Reshaping a minibinder for a Cytophagia thioesterase superfamily protein

The target is a thioesterase superfamily protein from Cytophagia: MFKRDPQRSYPTETESRVIIRFQDCDPLQHLNNAKYFDYYFNAREDQVAKLYDFNPGQLFQELKTSWVVYQHQIAYVRPARVSEWVRILSRLIYVNEDTTVTEYIMTDDGKTHLKNVLWVTSKYVSVATGKRIPHDAPVKELLETILVPNLDFLSMNFNERIHEIKQQVVKAYAV

The starting design is a 69-residue minibinder: SREEDDRIMLEQNRKIAEHLAKQKRMLPETRAAFLDVVAQFRRDQRDSVYRPEALAVADRMEAFLRAIQ

Predicted structure:
């Protein structure tokens, strides 16, 4: 299970570069709307394993717990095209006793245009009972370590966040 | 690496060419989408070490698109 090293700085944002596969596209050669979830979840799972030496199997094997998706919100701002290289960014934006919200962002390769935003709300559950439970201490340590700083999730809505992300993308990577 | 990325994209477009080779009919909107794919592929491979192979694949894709009803 995750154990924080006090001498180490941990990034709170992940980034992956992936190609949009032909098999995942619709007849107009855009990434199928449902396939965004696979791209996002695979990208974050790989990065979290790499950055924090953490994977969901540790929860099941060591604690008999899991995060279960409760709901999500997704916005399709600009399509991802077949054979396009895209950037996937992700970050933990909210944590409470039994809940997490993870934000995923897809952009073009140059990070000049926003393509997609996804919020996933997950609940921490006991595998044995299927009931929500508070995060176990080592899980809470991980979440506190990787939670993005200085973002007040409770005071914002999804549409406002999309607007903010568009401004951040243009500002940070403007030509 | 850029060279590996370019090779992956080339392989992807070879699969698209194989798919196009099997098509008998195509909606105009779908044909237009594939023509845009070919144009973007040519641009993406402009400076690639695989440029000769990429141009050959792009030419084949266009030929298939021209032949499909």
């Amino acid at each position: 299970m995750f154990k924080r090293d006090p001498q180490r700085s941990y990034p709170t944002e992940t980034e992956s570069r992936v190609i949009i596969r032909f098999q995942d596209c619709d007849p107009l050669q855009h990434l199928n709307n449902a396939k965004y979830f696979d791209y996002y979840f695979n990208a974050r799972e790989d990065q979290v394993a790499k950055l924090y030496d953490f994977n969901p199997g540790q929860l099941f094997q060591e604690l008999k717990t899991s995060w279960v998706v409760y709901q999500h919100q997704i916005a399709y701002v600009r399509p991802a095209r077949v054979s396009e290289w895209v950037r996937i960014l992700s970050r933990l934006i909210y944590v409470n006793e039994d809940t997490t919200v993870t934000e995923y962002i897809m952009t073009d390769d140059g990070k000049t245009h926003l393509k997609n935003v996804l919020w996933v709300t997950s609940k921490y559950v006991s595998v044995a009972t299927g009931k929500r439970i508070p995060h176990d201490a080592p899980v809470k340590e991980l979440l506190e370590t990787i939670l993005v700083p200085n973002l007040d999730f409770l005071s914002m809505n999804f549409n406002e966040r999309i607007h903010e992300i568009k401004q951040q993308v243009v500002k940070a990577y403007a030509v | 690496s850029r060279e590996e990325d370019d090779r992956i994209m080339l392989e992807q477009n070879r699969k698209i060419a194989e798919h196009l080779a099997k098509q008998k009919r195509m909606l105009p909107e779908t044909r237009a989408a594939f023509l845009d794919v070919v144009a973007q592929f040519r641009r993406d491979q402009r400076d690639s070490v695989y440029r000769p192979e990429a141009l050959a694949v792009a030419d084949r894709m266009e030929a298939f698109l021209r032949a499909i009803q």

Two binder helices cover the site. On helix 1, Asp5 forms a salt bridge with target Arg17, Ile8 rests against target Ile19 and Trp85, and Gln12 and Asn13 hydrogen bond to the target's Ile20 backbone and Ser83, respectively. Binder Ile16 and His19 gather around target Phe22, joined by Phe34 of helix 2, a helix that also lies across target Leu28, Gln29 and Val82. Every structure and binding outcome here is computed, and none has been measured.

What does D5E/M9D, on helix 1, do to the starting design? It is predicted to impair binding greatly. Binder Glu5 keeps the salt bridge to target Arg17, while Asp9 sits against target Ile19, which methionine only grazed. Contacts with target Leu28, Val82 and Ser83 are lost elsewhere. A charge beside a nonpolar side chain may be costly, though the two mutations are not separated.

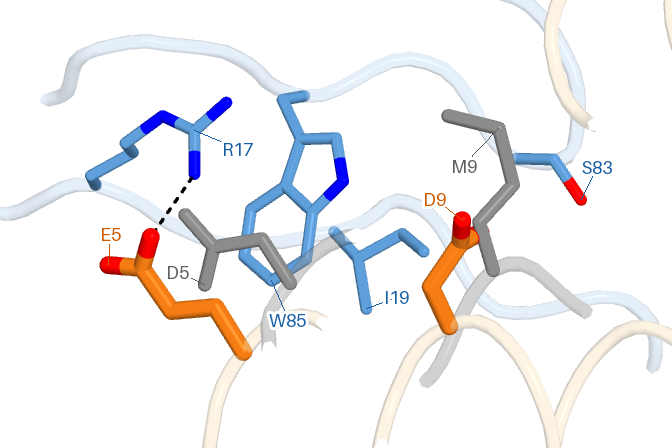
D5E/M9D near target Arg17, Ile19, Ser83 and Trp85, with old side chains gray, new ones orange and target residues blue. Only one of the repeated predictions is pictured each time, with dashes for its possible hydrogen bonds; the text follows the consensus of the predictions, so the two can differ.

How does I16F/D36N fare? The variant is a far poorer predicted binder, and it cannot be placed reliably on the target. Binder Ile16 had fitted against target Phe22 and Val82, whereas Asp36 on helix 2 hardly reached target Arg81. A rigid ring may be too large for the isoleucine's space, but D36N could contribute.

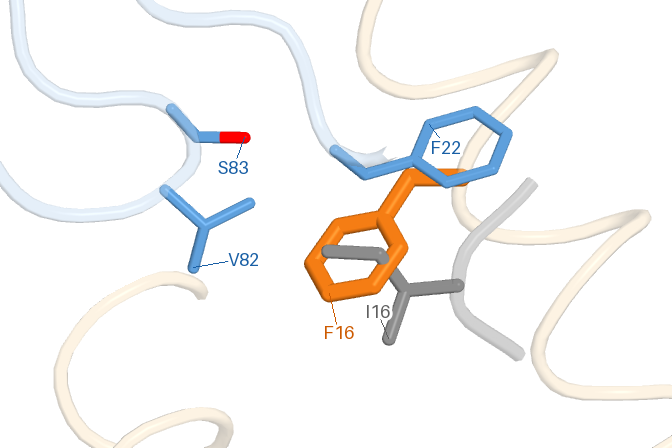
I16F with target Phe22, Val82 and Ser83.

What follows from E29I, on helix 2? Predicted binding is about the same. The binder's glutamate only brushed target Leu28, and isoleucine now settles against it. The two nonpolar side chains suit each other, yet the added contact brings no clear benefit, and the starting design stays.

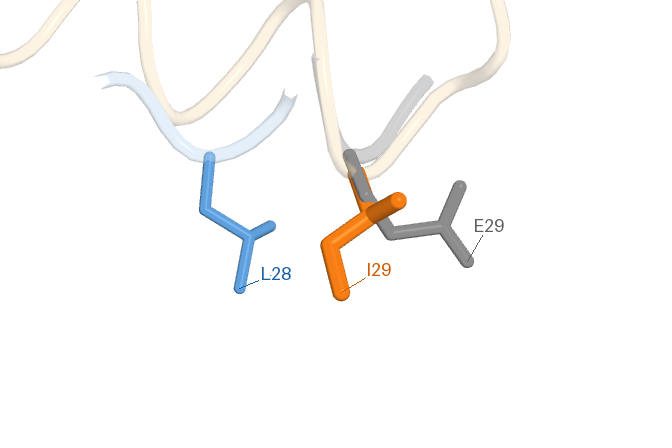
E29I beside target Leu28.

What happens with two tyrosines, D5Y/Q12Y? The modelled interface deteriorates sharply, leaving no dependable bound arrangement. The mutations remove the binder charge that paired with target Arg17 and the amide that bonded to the backbone of target Ile20. Either loss, or the bulk of the rings, could be responsible.

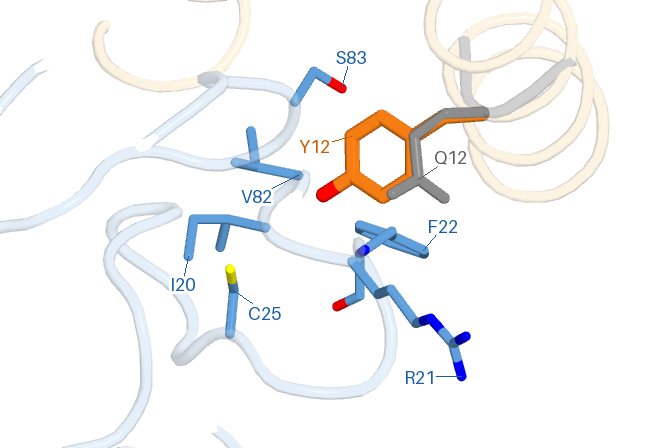
Q12Y laid onto the earlier design's pose, with target Ile20, Arg21, Phe22, Cys25, Val82 and Ser83.

Where does T30F/P52A leave the design? Expected affinity hardly moves, and the pair is not kept. On helix 2, binder Phe30 covers target Pro27 and Leu28, where threonine only skimmed Pro27. Position 52, on helix 3, has no lasting target contact as either residue. Again, more contact with this target loop seems to add little.

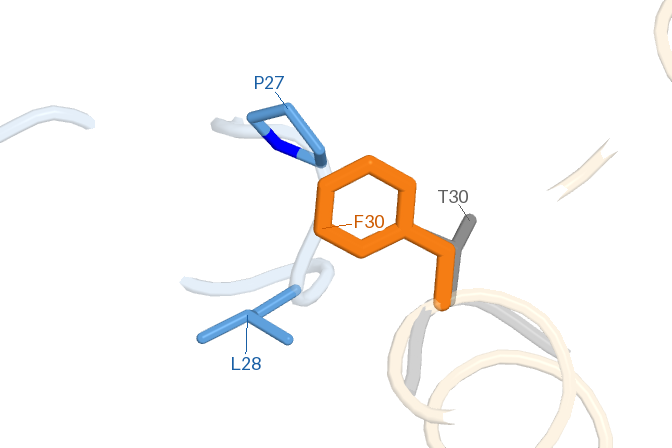
T30F with target Pro27 and Leu28.

What is the effect of M9I alone? It is predicted to improve binding, and the variant becomes the best design so far. The contacts do not explain why: both side chains only graze target Ile19, Ser83 and Trp85, and binder Gln12 loses its contact with Ser83. One possibility is that the shorter, branched isoleucine has less flexibility to give up on binding.

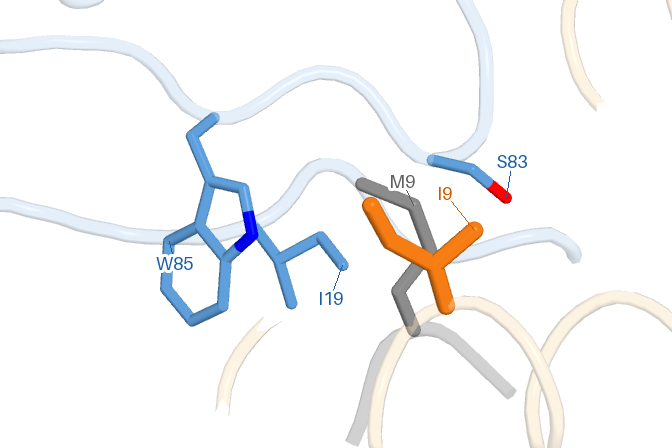
M9I with target Ile19, Ser83 and Trp85.

With Ile9 in place, what does R14Q/H19F do? Predicted binding is essentially unchanged, so the pair is set aside. Binder position 14 makes no stable contact with the target before or after. At position 19, farther along helix 1, phenylalanine lies against target Phe22 as histidine did, suggesting that either ring can serve.

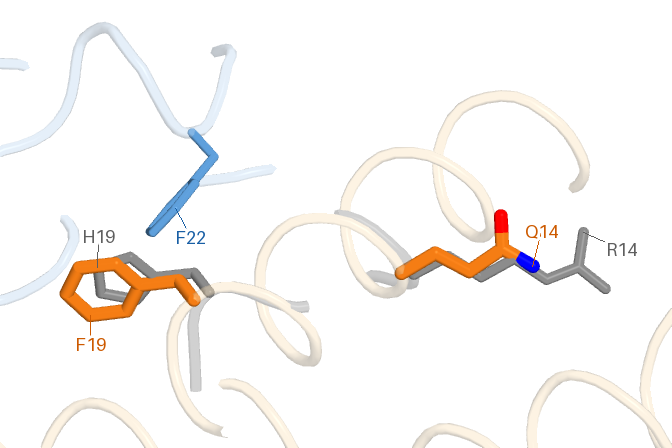
H19F and R14Q, shown with target Phe22.

How does D5E/H19Y/T30M/V37L compare with the best design so far? It is expected to be a much weaker binder. Binder Glu5 retains target Arg17 and Trp85, Tyr19 retains target Phe22, and Met30 makes fuller contact with target Pro27. On helix 2, Leu37 still meets target Val82 but loses valine's contact with target Gln29. That loss may matter, though this trial cannot single out one mutation.

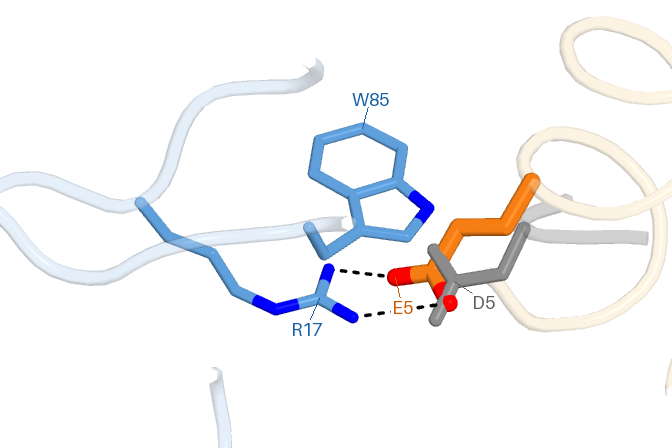
D5E with target Arg17 and Trp85.

What comes of Q12E/R14Q/H19F/L27K? The modelled interface improves, and all four mutations are carried forward. Binder Glu12 forms a salt bridge with target Arg21 and hydrogen bonds to the backbone of target Phe22, replacing glutamine's bond to Ile20. Binder Gln14 and the loop residue Lys27 have no steady partner on the target. Elsewhere, binder Ile9 and Glu29 close on target Trp85 and Leu28, respectively, while binder Lys15 comes near the like-charged target Arg21. Since R14Q/H19F made little difference earlier, Q12E is the likeliest contributor, but it is not separated from L27K.

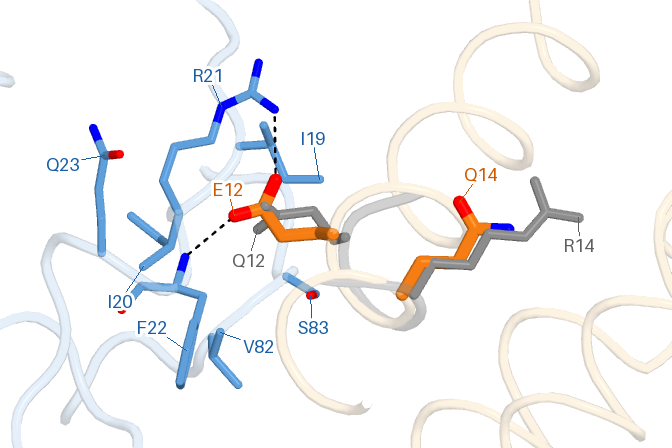
Q12E and R14Q with target Ile19, Ile20, Arg21, Phe22, Gln23, Val82 and Ser83.

How does this design respond to I9T? It is about as good a predicted binder as before, and Ile9 stays. Binder Thr9 exchanges isoleucine's nonpolar contact with target Trp85 for a hydrogen bond to it. Both side chains branch at the beta carbon, next to the backbone, so compact shape may count for more here than being strictly nonpolar.

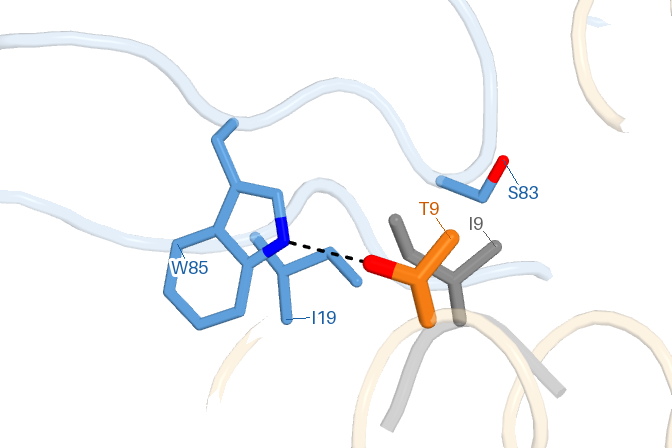
I9T with target Ile19, Ser83 and Trp85.

What about I8A/E18D, both on helix 1? The pair is expected to enhance affinity and joins the best design so far. Binder Ala8 gives up target Ile19 but still touches target Trp85, and binder Asp5 gains a backbone hydrogen bond to that tryptophan. Binder position 18 has no lasting contact in either form. Target Arg21 loses its salt bridge with binder Glu12 but also its unfavorable neighbor, binder Lys15, and binder Glu29 leaves target Leu28. A smaller residue at position 8 may let the helix seat better against the tryptophan, although E18D could play a part.

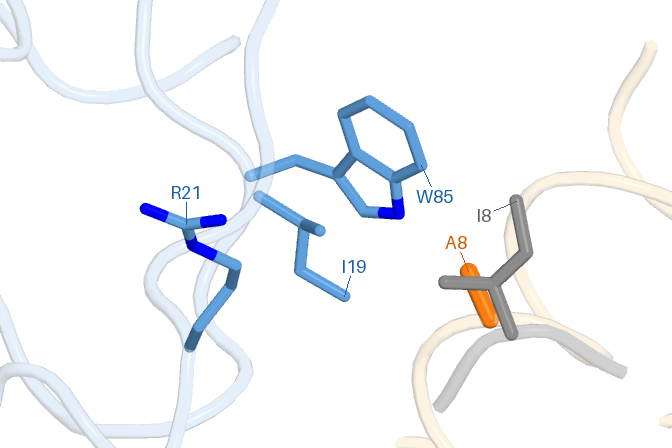
I8A with target Ile19, Arg21 and Trp85.

What does E12N/A33F do next? The result is a much poorer predicted binder. Binder Asn12 keeps the bond to the target's Phe22 backbone and adds one to Ser83, but no longer lies against Arg21. On helix 2, Phe33 meets target Gln29, Arg81 and Val82 instead of alanine's partner, Leu28. Binder Asp5 loses its backbone bond to target Trp85, Ala8 leaves that ring, and Asn13 loses its bond to target Ser83. Either mutation might be unseating helix 1.

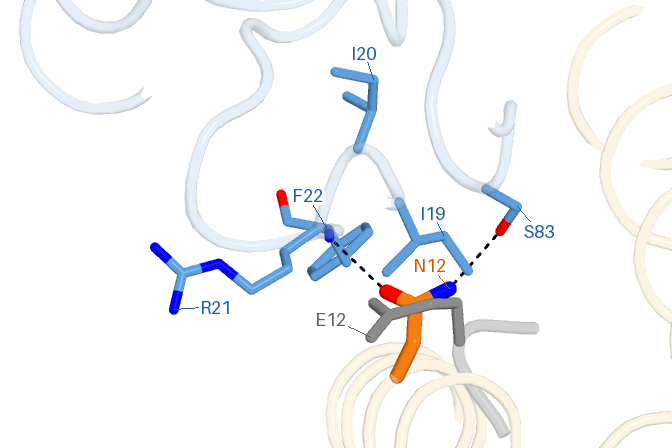
E12N with target Ile19, Ile20, Arg21, Phe22 and Ser83.

And E12M on its own? This mutation is expected to reduce affinity. Binder Met12 touches target Ile19, Arg21, Phe22 and Ser83, but glutamate's hydrogen bond to the Phe22 backbone disappears, as does the bond from binder Asn13 to target Ser83. Broader nonpolar contact apparently does not make up for these polar interactions.

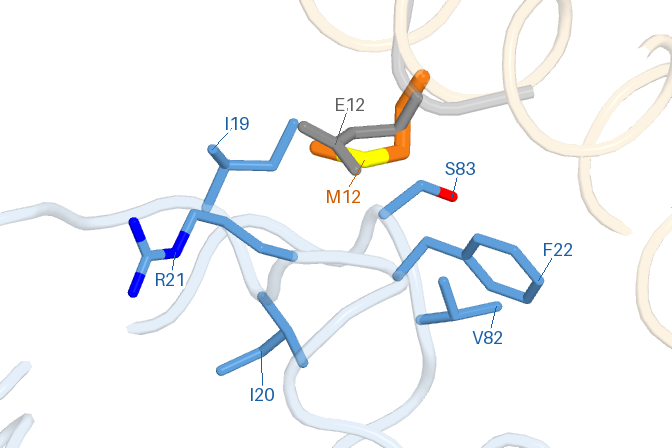
E12M with target Ile19, Ile20, Arg21, Phe22, Val82 and Ser83.

How does V37F/Q40A, on helix 2, turn out? The modelled interface deteriorates markedly. Binder Phe37 meets target Gln29 and Val82 as valine did, and position 40 remains at the fringe of target Arg81. However, binder Phe34 loses target Phe22. The larger residue at position 37 may prop the helix away from the target, though Q40A is not ruled out.

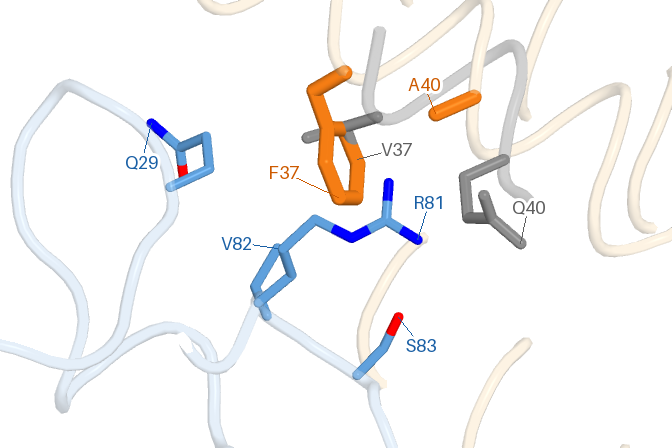
V37F/Q40A with target Gln29, Arg81, Val82 and Ser83.

What is the result of A8E/I9D/T30M/V37Y? The set is predicted to impair binding severely, and no trustworthy placement of the binder emerges. Two acids replace the nonpolar binder residues that lay against target Trp85, tyrosine replaces the valine at target Gln29 and Val82, and methionine replaces the threonine near target Pro27. Buried charge and excess bulk are both plausible causes.

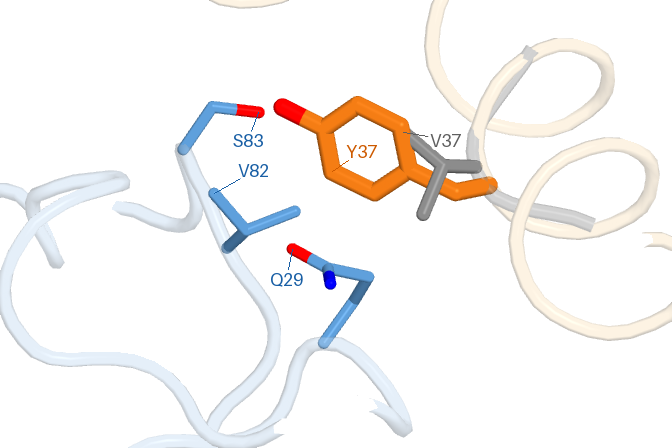
V37Y laid onto the earlier design's pose, with target Gln29, Val82 and Ser83.

What does I9Q do by itself? The variant is expected to be a far weaker binder. Binder Gln9 leaves target Trp85 to touch target Ile19 and hydrogen bond to the backbone of target Ser83. Binder Asp5 loses its backbone bond to the tryptophan and Glu12 its contact with the serine, although helix 2 gains contacts with target Leu28 and Gln29. Since threonine was tolerated, glutamine's length and shape seem a likelier problem than polarity alone.

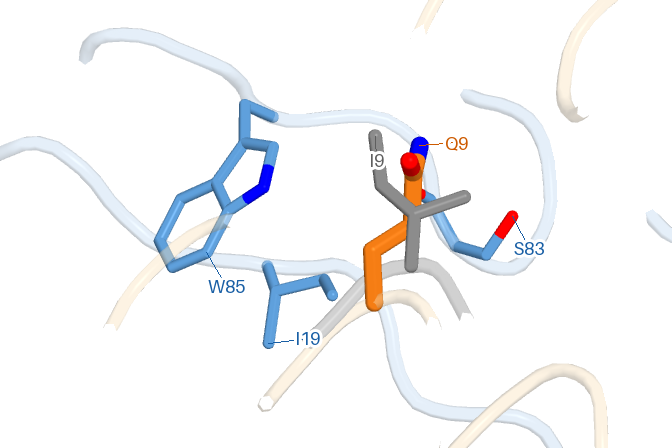
I9Q with target Ile19, Ser83 and Trp85.

How does I9M/V37L compare? It is expected to reduce affinity substantially. Binder Met9 only brushes target Trp85, and binder Asp5 loses its backbone bond there. Binder Leu37 keeps target Gln29 and Val82, but Phe34 again parts from target Phe22. Both mutations may contribute, since one reverses an earlier predicted gain and the other enlarges position 37.

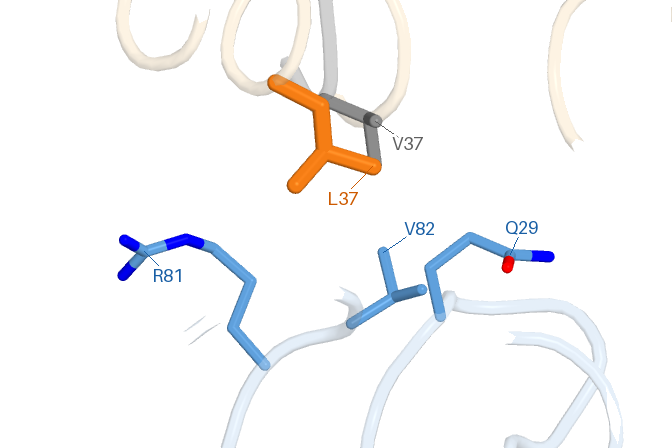
V37L with target Gln29, Arg81 and Val82.

What happens with E12Y/I16L? This is a much poorer predicted binder, and it sits differently on the target. Binder Tyr12 makes broad contact, with hydrogen bonds to the target's Phe22 backbone and Ser83, while binder Leu16 keeps target Phe22 but loses Val82. Helix 2 picks up contacts with target Gln29, Val82 and Ser83, but binder Asp5 and Ala8 both let go of target Trp85. The shift seems to cost more at the tryptophan than it gains elsewhere, and either mutation could drive it.

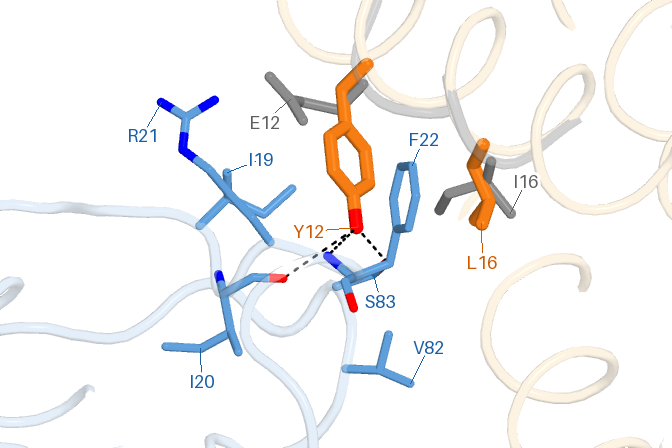
E12Y/I16L, the old binder laid onto the new pose, with target Ile19, Ile20, Arg21, Phe22, Val82 and Ser83.

The best design overall carries I8A/M9I/Q12E/R14Q/E18D/H19F/L27K and is a far better predicted binder than the start, with a confidently modelled interface: SREEDDRAILEENQKIADFLAKQKRMKPETRAAFLDVVAQFRRDQRDSVYRPEALAVADRMEAFLRAIQ

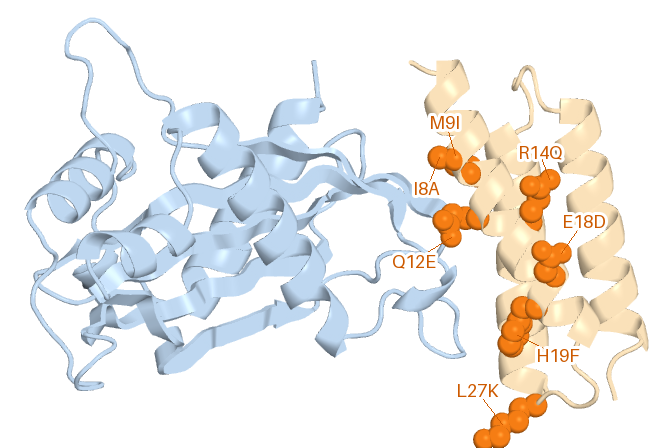
The whole final complex, with the target pale blue, the binder pale orange and side chains that differ from the start as orange spheres.

The predictions favor a binder whose first helix sits snugly against target Trp85. In the best design, binder Asp5 bonds to that residue through its backbone and pairs with target Arg17, despite the like charge of target Asp109 nearby. A small alanine suffices at position 8, and position 9 does best with a compact, beta-branched isoleucine or threonine. At position 12 the predictions favor glutamate, bonded to the backbone of target Phe22, with binder Asn13 bonded to target Ser83. Binder Ile16, Phe34 and a ring at position 19 surround target Phe22, while the small Ala33 and Val37 meet target Leu28, Gln29 and Val82.

The predictions disfavor glutamine or methionine at binder position 9 and methionine at 12. Designs also fare badly when they replace Asp5 or Ile16, put aspartate at 9, put asparagine or tyrosine at 12, or enlarge 33 or 37, although those mutations appear only in combination with others. Extra contact with target Pro27 and Leu28 offers little predicted benefit, and new contacts elsewhere do not appear to compensate for a looser fit at target Trp85 or Phe22.